Scientist: The target is a glutaredoxin from the Cyanobacteriota/Melainabacteria group.

Target sequence: MIELFMLDYCGYCQKVMEYLNIHKIPYKKIDISDKANEEALIRIGGKRQVPFIVDKEHGIEMYESKVIIEYLKTLK

Starting nanobody, numbered sequentially like the target: QVQLQESGGGLVQAGGSLRLSCAASGNISRIVDAGWYRQAPGKEREFVAGINSYGITGYADSVKGRFTISRDNAKNTVYLQMNSLKPEDTAVYYCAVLLPSEDSSSSVEEYWGQGTQVTVSS

Computed backbone of the complex, before any changes:
Amino acid sequence: MIELFMLDYCGYCQKVMEYLNIHKIPYKKIDISDKANEEALIRIGGKRQVPFIVDKEHGIEMYESKVIIEYLKTLK
Amino acid sequence: QVQLQESGGGLVQAGGSLRLSCAASGNISRIVDAGWYRQAPGKEREFVAGINSYGITGYADSVKGRFTISRDNAKNTVYLQMNSLKPEDTAVYYCAVLLPSEDSSSSVEEYWGQGTQVTVSS
Repeated sequence: MIELFMLDYCGYCQKVMEYLNIHKIPYKKIDISDKANEEALIRIGGKRQVPFIVDKEHGIEMYESKVIIEYLKTLK
Repeated sequence: QVQLQESGGGLVQAGGSLRLSCAASGNISRIVDAGWYRQAPGKEREFVAGINSYGITGYADSVKGRFTISRDNAKNTVYLQMNSLKPEDTAVYYCAVLLPSEDSSSSVEEYWGQGTQVTVSS
């Protein structure tokens, strides 16, 4: 139920995806190379920055790969 | 501000080669990651190639073995060498770069070029 706004070539995004994959945390990739997804990123988060996650189940939205990974550790 | 200048596009016959360049200028500390995307008429924009800060590259399946991405950090420039071009490669090619966020150590901001037309005739 985690949505990750990302770009495939983004190194920080790759670190977040690696963590999610290794720890088998389900997530949906929102690729912002698609204009509609970029617009959604800006509307929800306020900045054209990646990585950014939305966890609606817990009411969490955040930027910063290091911050995101620390948050993901709390879900295990 | 940051400006991206794309060049190297044009018309080429099938089997030919082109080299795209993307020079980033302005208030830039460094390029973190870079990539190329393309959009053909009536299609969605698609990923072509990317290169991270360590020089590790990735390619879309449709271009593997034919296209090579590279970067020159001293010139803040990204390249796409396109060999064995096919009519299906006809598209507007966009350079994208990721720069450090001003108030962050683990986020990047995206910047896009204007696009350069590549037309491959049969």

Colleague: None of these binders has been made or tested, so every structure and binding effect is a prediction.

Scientist: What happens to binding if we go with A34L/S105N in the nanobody?

Colleague: It's predicted to weaken, so we keep the starting design. In CDR1, A34 only grazes target Y9, while S105 in CDR3 hydrogen-bonds to target K66 and, through its backbone, Y12. The mutant has no reliable modelled pose, so neither edit can be singled out.

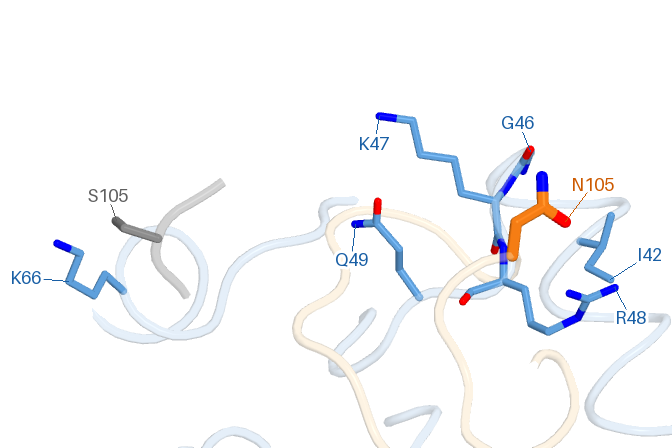
S105N laid onto the earlier pose near target Q49 and K66, with the old side chain gray, the new one orange and target residues blue. Only one of the repeated predictions is pictured each time, with dashes for its possible hydrogen bonds; the text counts only contacts that most of the models share.

Scientist: Assume E110P were introduced. Is binding predicted to drop?

Colleague: No, it's predicted to rise sharply, and this becomes the working design. In CDR3, E110 lies against target I32 and R48, but its negative charge sits near target E38. Proline packs against L7 and R48 and makes a backbone hydrogen bond to R48. Relieving the repulsion and putting a nonpolar ring beside L7 probably both help.

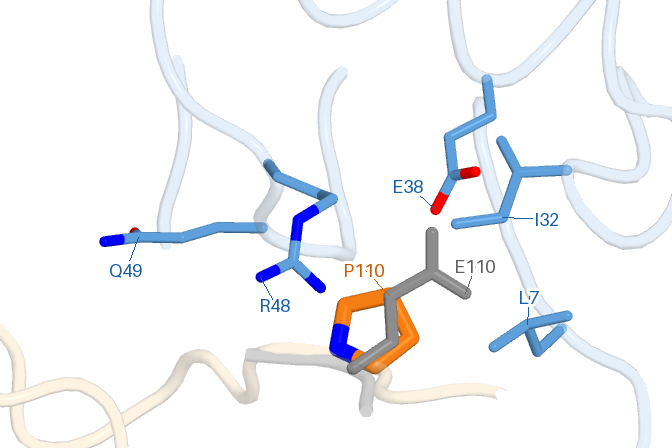
E110P with target L7, I32, E38 and R48.

Scientist: Is the binder worse after G50N/S106G than the working design?

Colleague: Yes, it's expected to bind worse, so we leave both out. In CDR2, N50 rests against target Y9, which glycine hardly reached. But S106 in CDR3 packs against target Y12, S65 and K66 and makes several hydrogen bonds, of which glycine retains just one, backbone to backbone with S65. Losing the serine is a plausible cause, though the edits aren't separated.

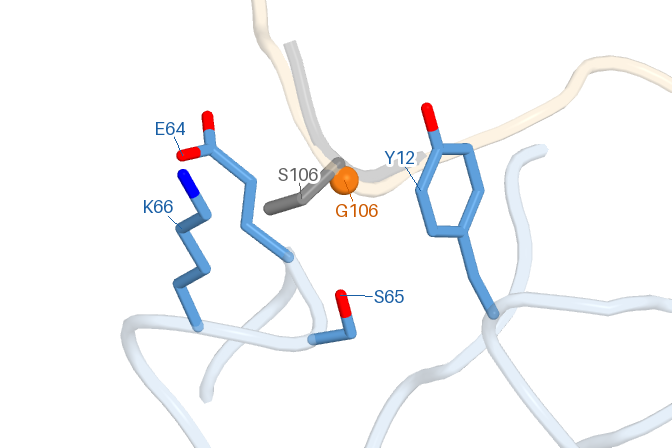
S106G with target Y12, E64, S65 and K66.

Scientist: In what direction, if any, would Y111F move binding?

Colleague: Predicted binding stays put, and we keep tyrosine. Either ring at this CDR3 position only brushes target R48, so the hydroxyl seems to matter little. Binder E109 gains a salt bridge to R48 without evident benefit.

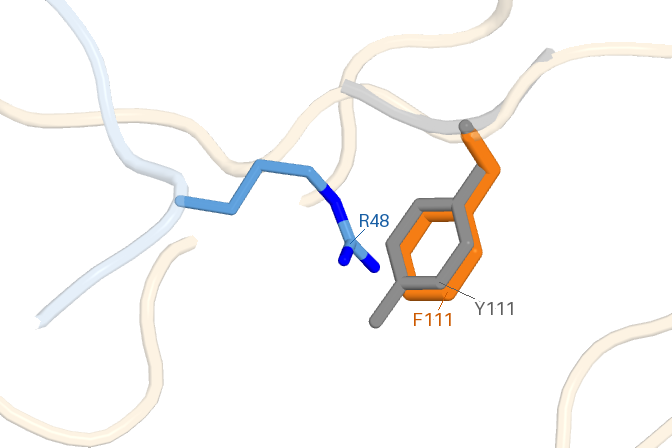
Y111F beside target R48.

Scientist: Could G58P give the binder a tighter hold?

Colleague: No, the modelled hold stays similar, so glycine remains. Both residues at this CDR2 position just skim target Y9. Elsewhere, binder N52 gains a hydrogen bond to target Q14 while binder F47 loses contact with target D8, among other shifts that may cancel out.

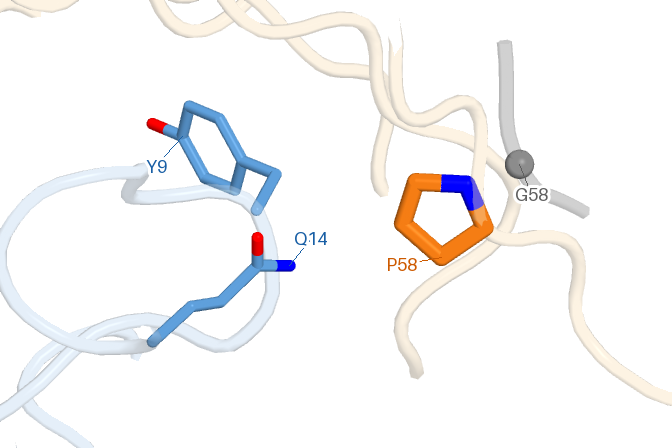
G58P with target Y9 and Q14.

Scientist: I'm deciding whether to order G50E/S107K. Does it bind better or worse than the working design?

Colleague: Far worse, by prediction, so we pass on it. E50 packs against target Y9, but binder F47 loses its contacts with D8 and Y9. In CDR3, S107 hydrogen-bonds to the backbone of target E64. Lysine gives up that bond and, despite bonding to Q49 and reaching Y63, brings a positive charge near target K47. Either new charge could be costly.

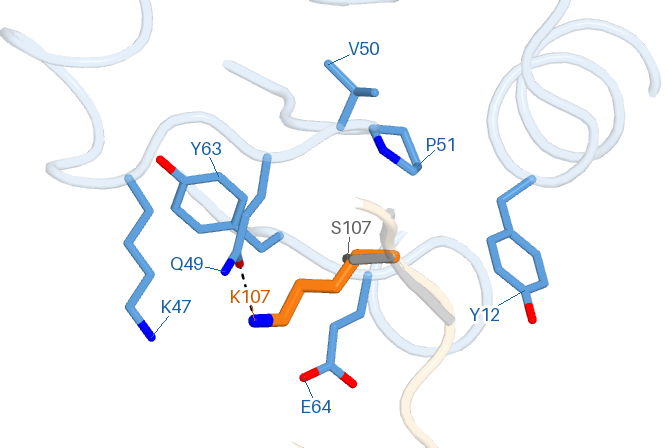
S107K with target K47, Q49, Y63 and E64.

Scientist: What happens to binding with S101A/S105P?

Colleague: It's predicted to improve, and both edits join the working design. At CDR3 position 101, alanine trades serine's hydrogen bond with target Q49 for packing against it, and binder S104 picks up a bond to Q49. P105 keeps the backbone hydrogen bond to target Y12. Proline may steady the loop in its bound shape, but the credit belongs to the pair.

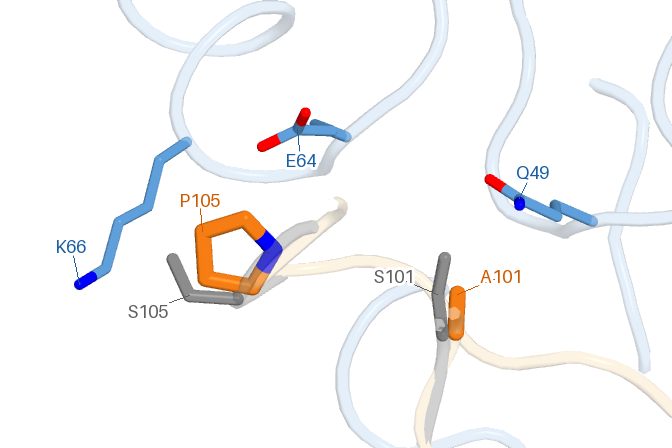
S101A and S105P with target Q49, E64 and K66.

Scientist: Assume I28V were introduced. Is binding predicted to drop?

Colleague: No, it's predicted to stay level, and we keep isoleucine. Neither residue at this CDR1 position makes a lasting contact with the target, so trimming one carbon probably goes unnoticed.

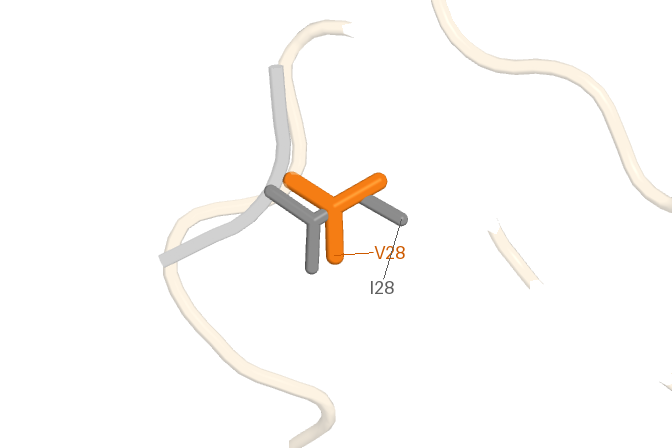
I28V, with no target residue close enough to draw.

Scientist: Is the binder worse after G35Y?

Colleague: Yes, it's expected to bind much worse, so glycine stays. At the end of CDR1, G35 lies just within reach of target Y9. With tyrosine there is no dependable pose to inspect, but a large ring may take up room that Y9 needs.

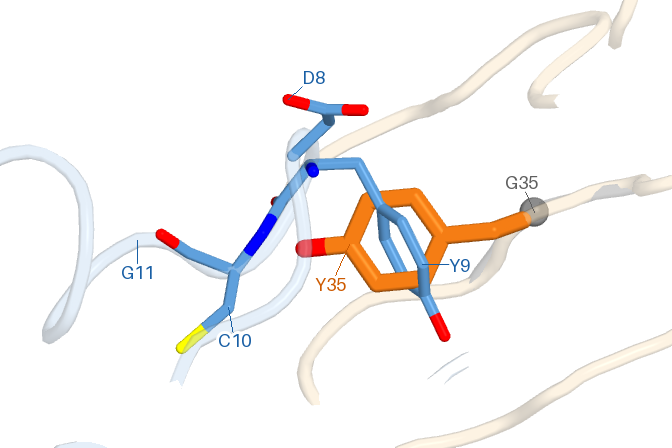
G35Y laid onto the earlier pose, with target D8, Y9, C10 and G11.

Scientist: Which way, if any, would L98I/E109D move binding?

Colleague: Steeply downward in the prediction, so neither is kept. In CDR3, L98 packs against target Y9 and C10, and E109 against target Q49. Isoleucine branches closer to the backbone and aspartate is shorter, so either might spoil the fit. With no trustworthy pose for the mutant, that remains a guess.

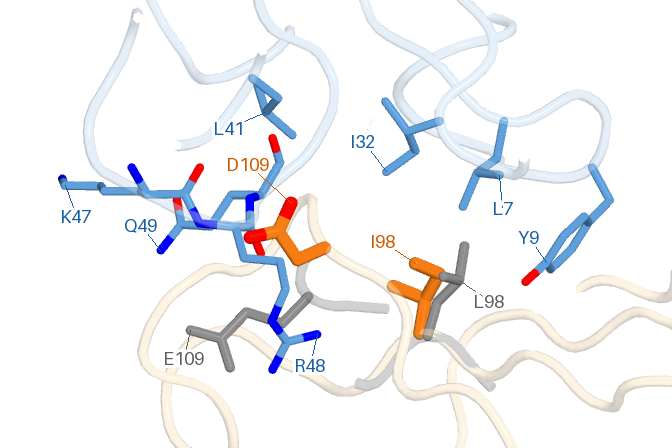
L98I and E109D laid onto the earlier pose, with target Y9, R48 and Q49.

Scientist: Could P110Y tighten the hold?

Colleague: Yes, the computed hold is tighter, and tyrosine enters the working design. It keeps proline's contacts with target L7 and R48 and extends to I32, E38, L41 and Q49. It also pairs backbones with R48 and hydrogen-bonds to E38. The ring appears to fill a partly hydrophobic pocket, with its hydroxyl suiting the acidic residue that the original glutamate probably repelled.

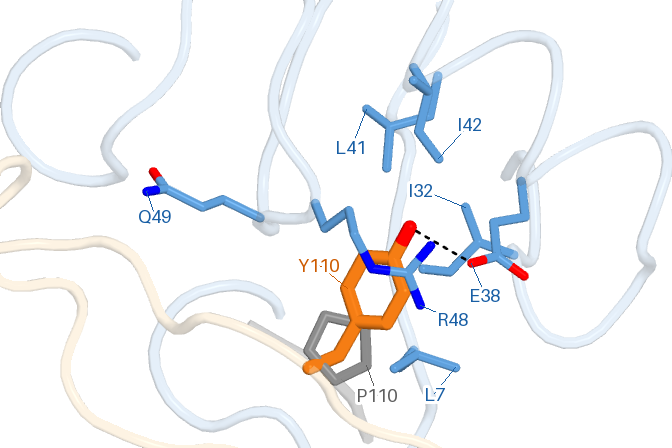
P110Y with target L7, I32, E38, L41, R48 and Q49.

Scientist: If I order D103R/E109Q, should I expect better or worse binding than the working design's?

Colleague: Neither; it's predicted to be about the same, so we adopt neither edit. In CDR3, D103 has a salt bridge to target K47 and a hydrogen bond to Q49. Arginine loses both and only grazes target E64. Q109 keeps glutamate's packing against Q49 and adds a hydrogen bond to it. That may compensate, or these polar contacts may be worth little.

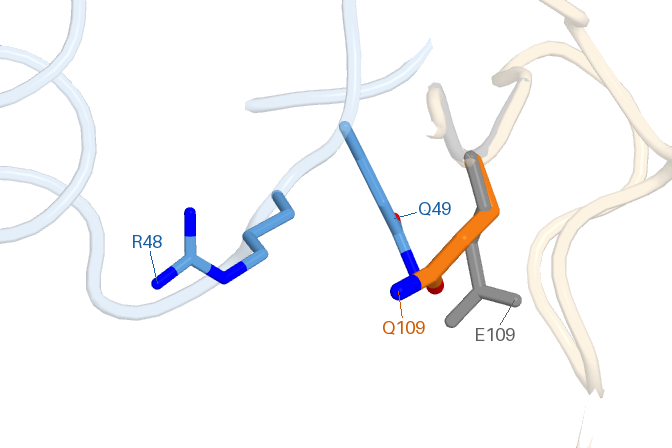
E109Q with target R48 and Q49.

Scientist: What happens if we go with T57L/Y110E?

Colleague: Predicted binding gets much weaker, and the working design stands. In CDR2, leucine replaces T57's backbone hydrogen bond to target Y9 with packing. E110 still touches target L7, and forms a salt bridge with R48 and a hydrogen bond to Y9, but loses tyrosine's contacts with I32, E38 and L41. Emptying that pocket fits the earlier results at 110, though T57L may contribute.

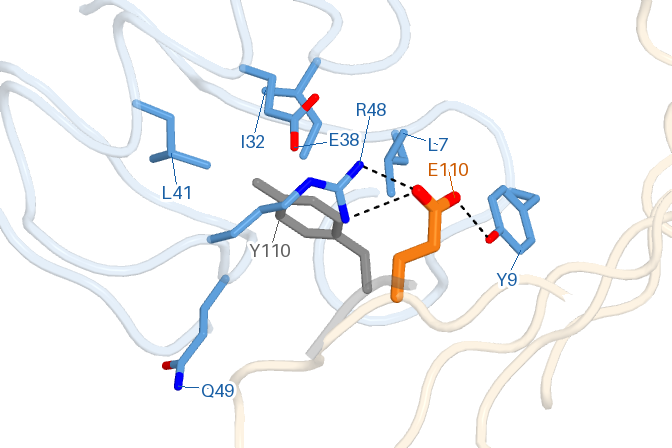
Y110E with target L7, Y9, I32, E38, L41 and R48.

Scientist: Assume D33N were introduced. Is binding predicted to drop?

Colleague: Yes, it's predicted to drop a long way, so aspartate stays. In CDR1, D33 packs against target Y9 and C10 and hydrogen-bonds to the backbone of G11. Asparagine makes only a hydrogen bond to Y9's backbone. Since the two are nearly the same size, charge or bonding pattern probably matters: a carboxylate suits the backbone NH groups at the start of a helix, where G11 sits.

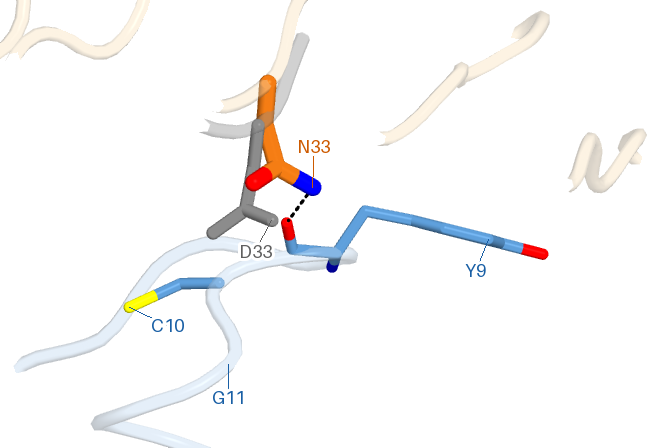
D33N with target Y9, C10 and G11.

Scientist: Is the binder worse after V32N?

Colleague: No, it's expected to bind about equally well, and we retain valine. In CDR1, V32 has no consistent target contact, and asparagine merely brushes target Y12. The position seems peripheral.

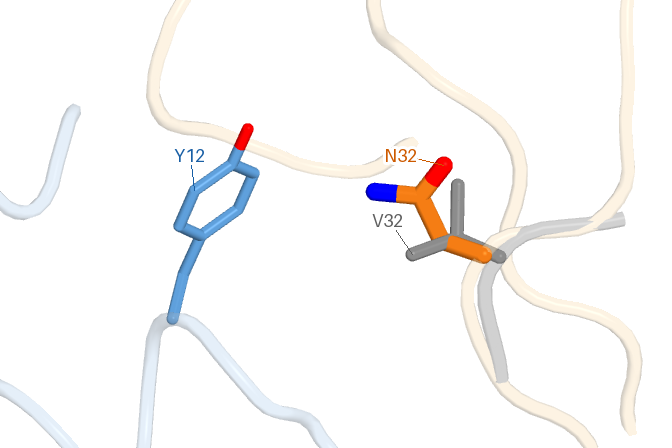
V32N beside target Y12.

Scientist: In what direction would N52L/S107M move binding, if at all?

Colleague: Downward, according to the prediction, so both are dropped. In CDR2, L52 packs against target Y9, which asparagine scarcely touched, but binder G58 loses its backbone hydrogen bond to Y9. Like lysine earlier, M107 reaches target Y63 and forfeits serine's bond to the E64 backbone. That bond may matter more than extra packing, although both mutants carry a second edit.

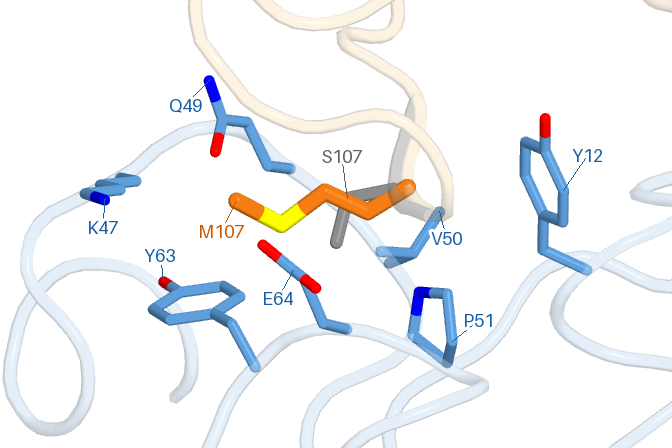
S107M with target Q49, Y63 and E64.

Scientist: Could P105K/Y110K give a tighter hold?

Colleague: No, the predicted hold is far looser, and we keep neither. The edits replace the proline whose backbone bonds to target Y12 and the tyrosine filling the pocket. No convincing pose emerges, so the cause is uncertain. Lysine at 110 could pair with target E38, but would also put a positive charge near R48 and hydrophobic residues.

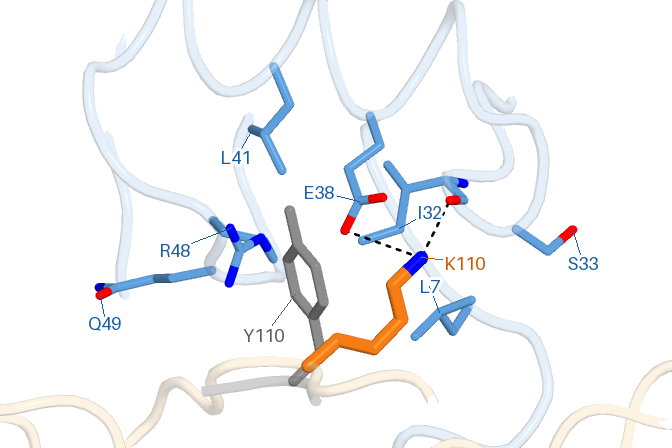
Y110K with target L7, I32, E38, L41 and R48.

Scientist: Which design comes out best overall?

Colleague: The one carrying S101A/S105P/E110Y relative to the start. It's predicted to bind far better than the starting nanobody, with a confidently modelled interface.

Final sequence: QVQLQESGGGLVQAGGSLRLSCAASGNISRIVDAGWYRQAPGKEREFVAGINSYGITGYADSVKGRFTISRDNAKNTVYLQMNSLKPEDTAVYYCAVLLPAEDSPSSVEYYWGQGTQVTVSS

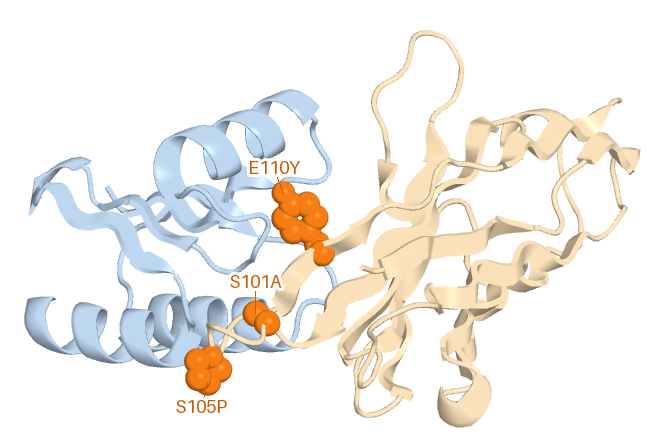
The whole final complex, with the target pale blue, the binder pale orange and side chains that differ from the start as orange spheres.

Scientist: What does this target want from a binder?

Colleague: The predictions favor an uncharged residue at binder position 110, and tyrosine most among those tried, packing against target L7, I32 and L41 and hydrogen-bonding to E38. They also favor aspartate at binder 33, facing the backbone of target G11.

The rest of CDR3 carries much of the interface. Binder S106 and S107 offer small polar side chains to the target backbone from E64 to K66, V108 pairs backbones with target V50, and L98 packs against target C10. Binder A101 and P105 are favored as a pair.

The predictions argue against bulk at binder 35 and against swapping D33 for its amide. With less certainty, because the edits came in pairs, they disfavor charge at 110, glycine at 106, long side chains at 107 and larger residues at 50 or 52 beside target Y9. The edits tried at binder 28, 32, 58 and 111 make little predicted difference.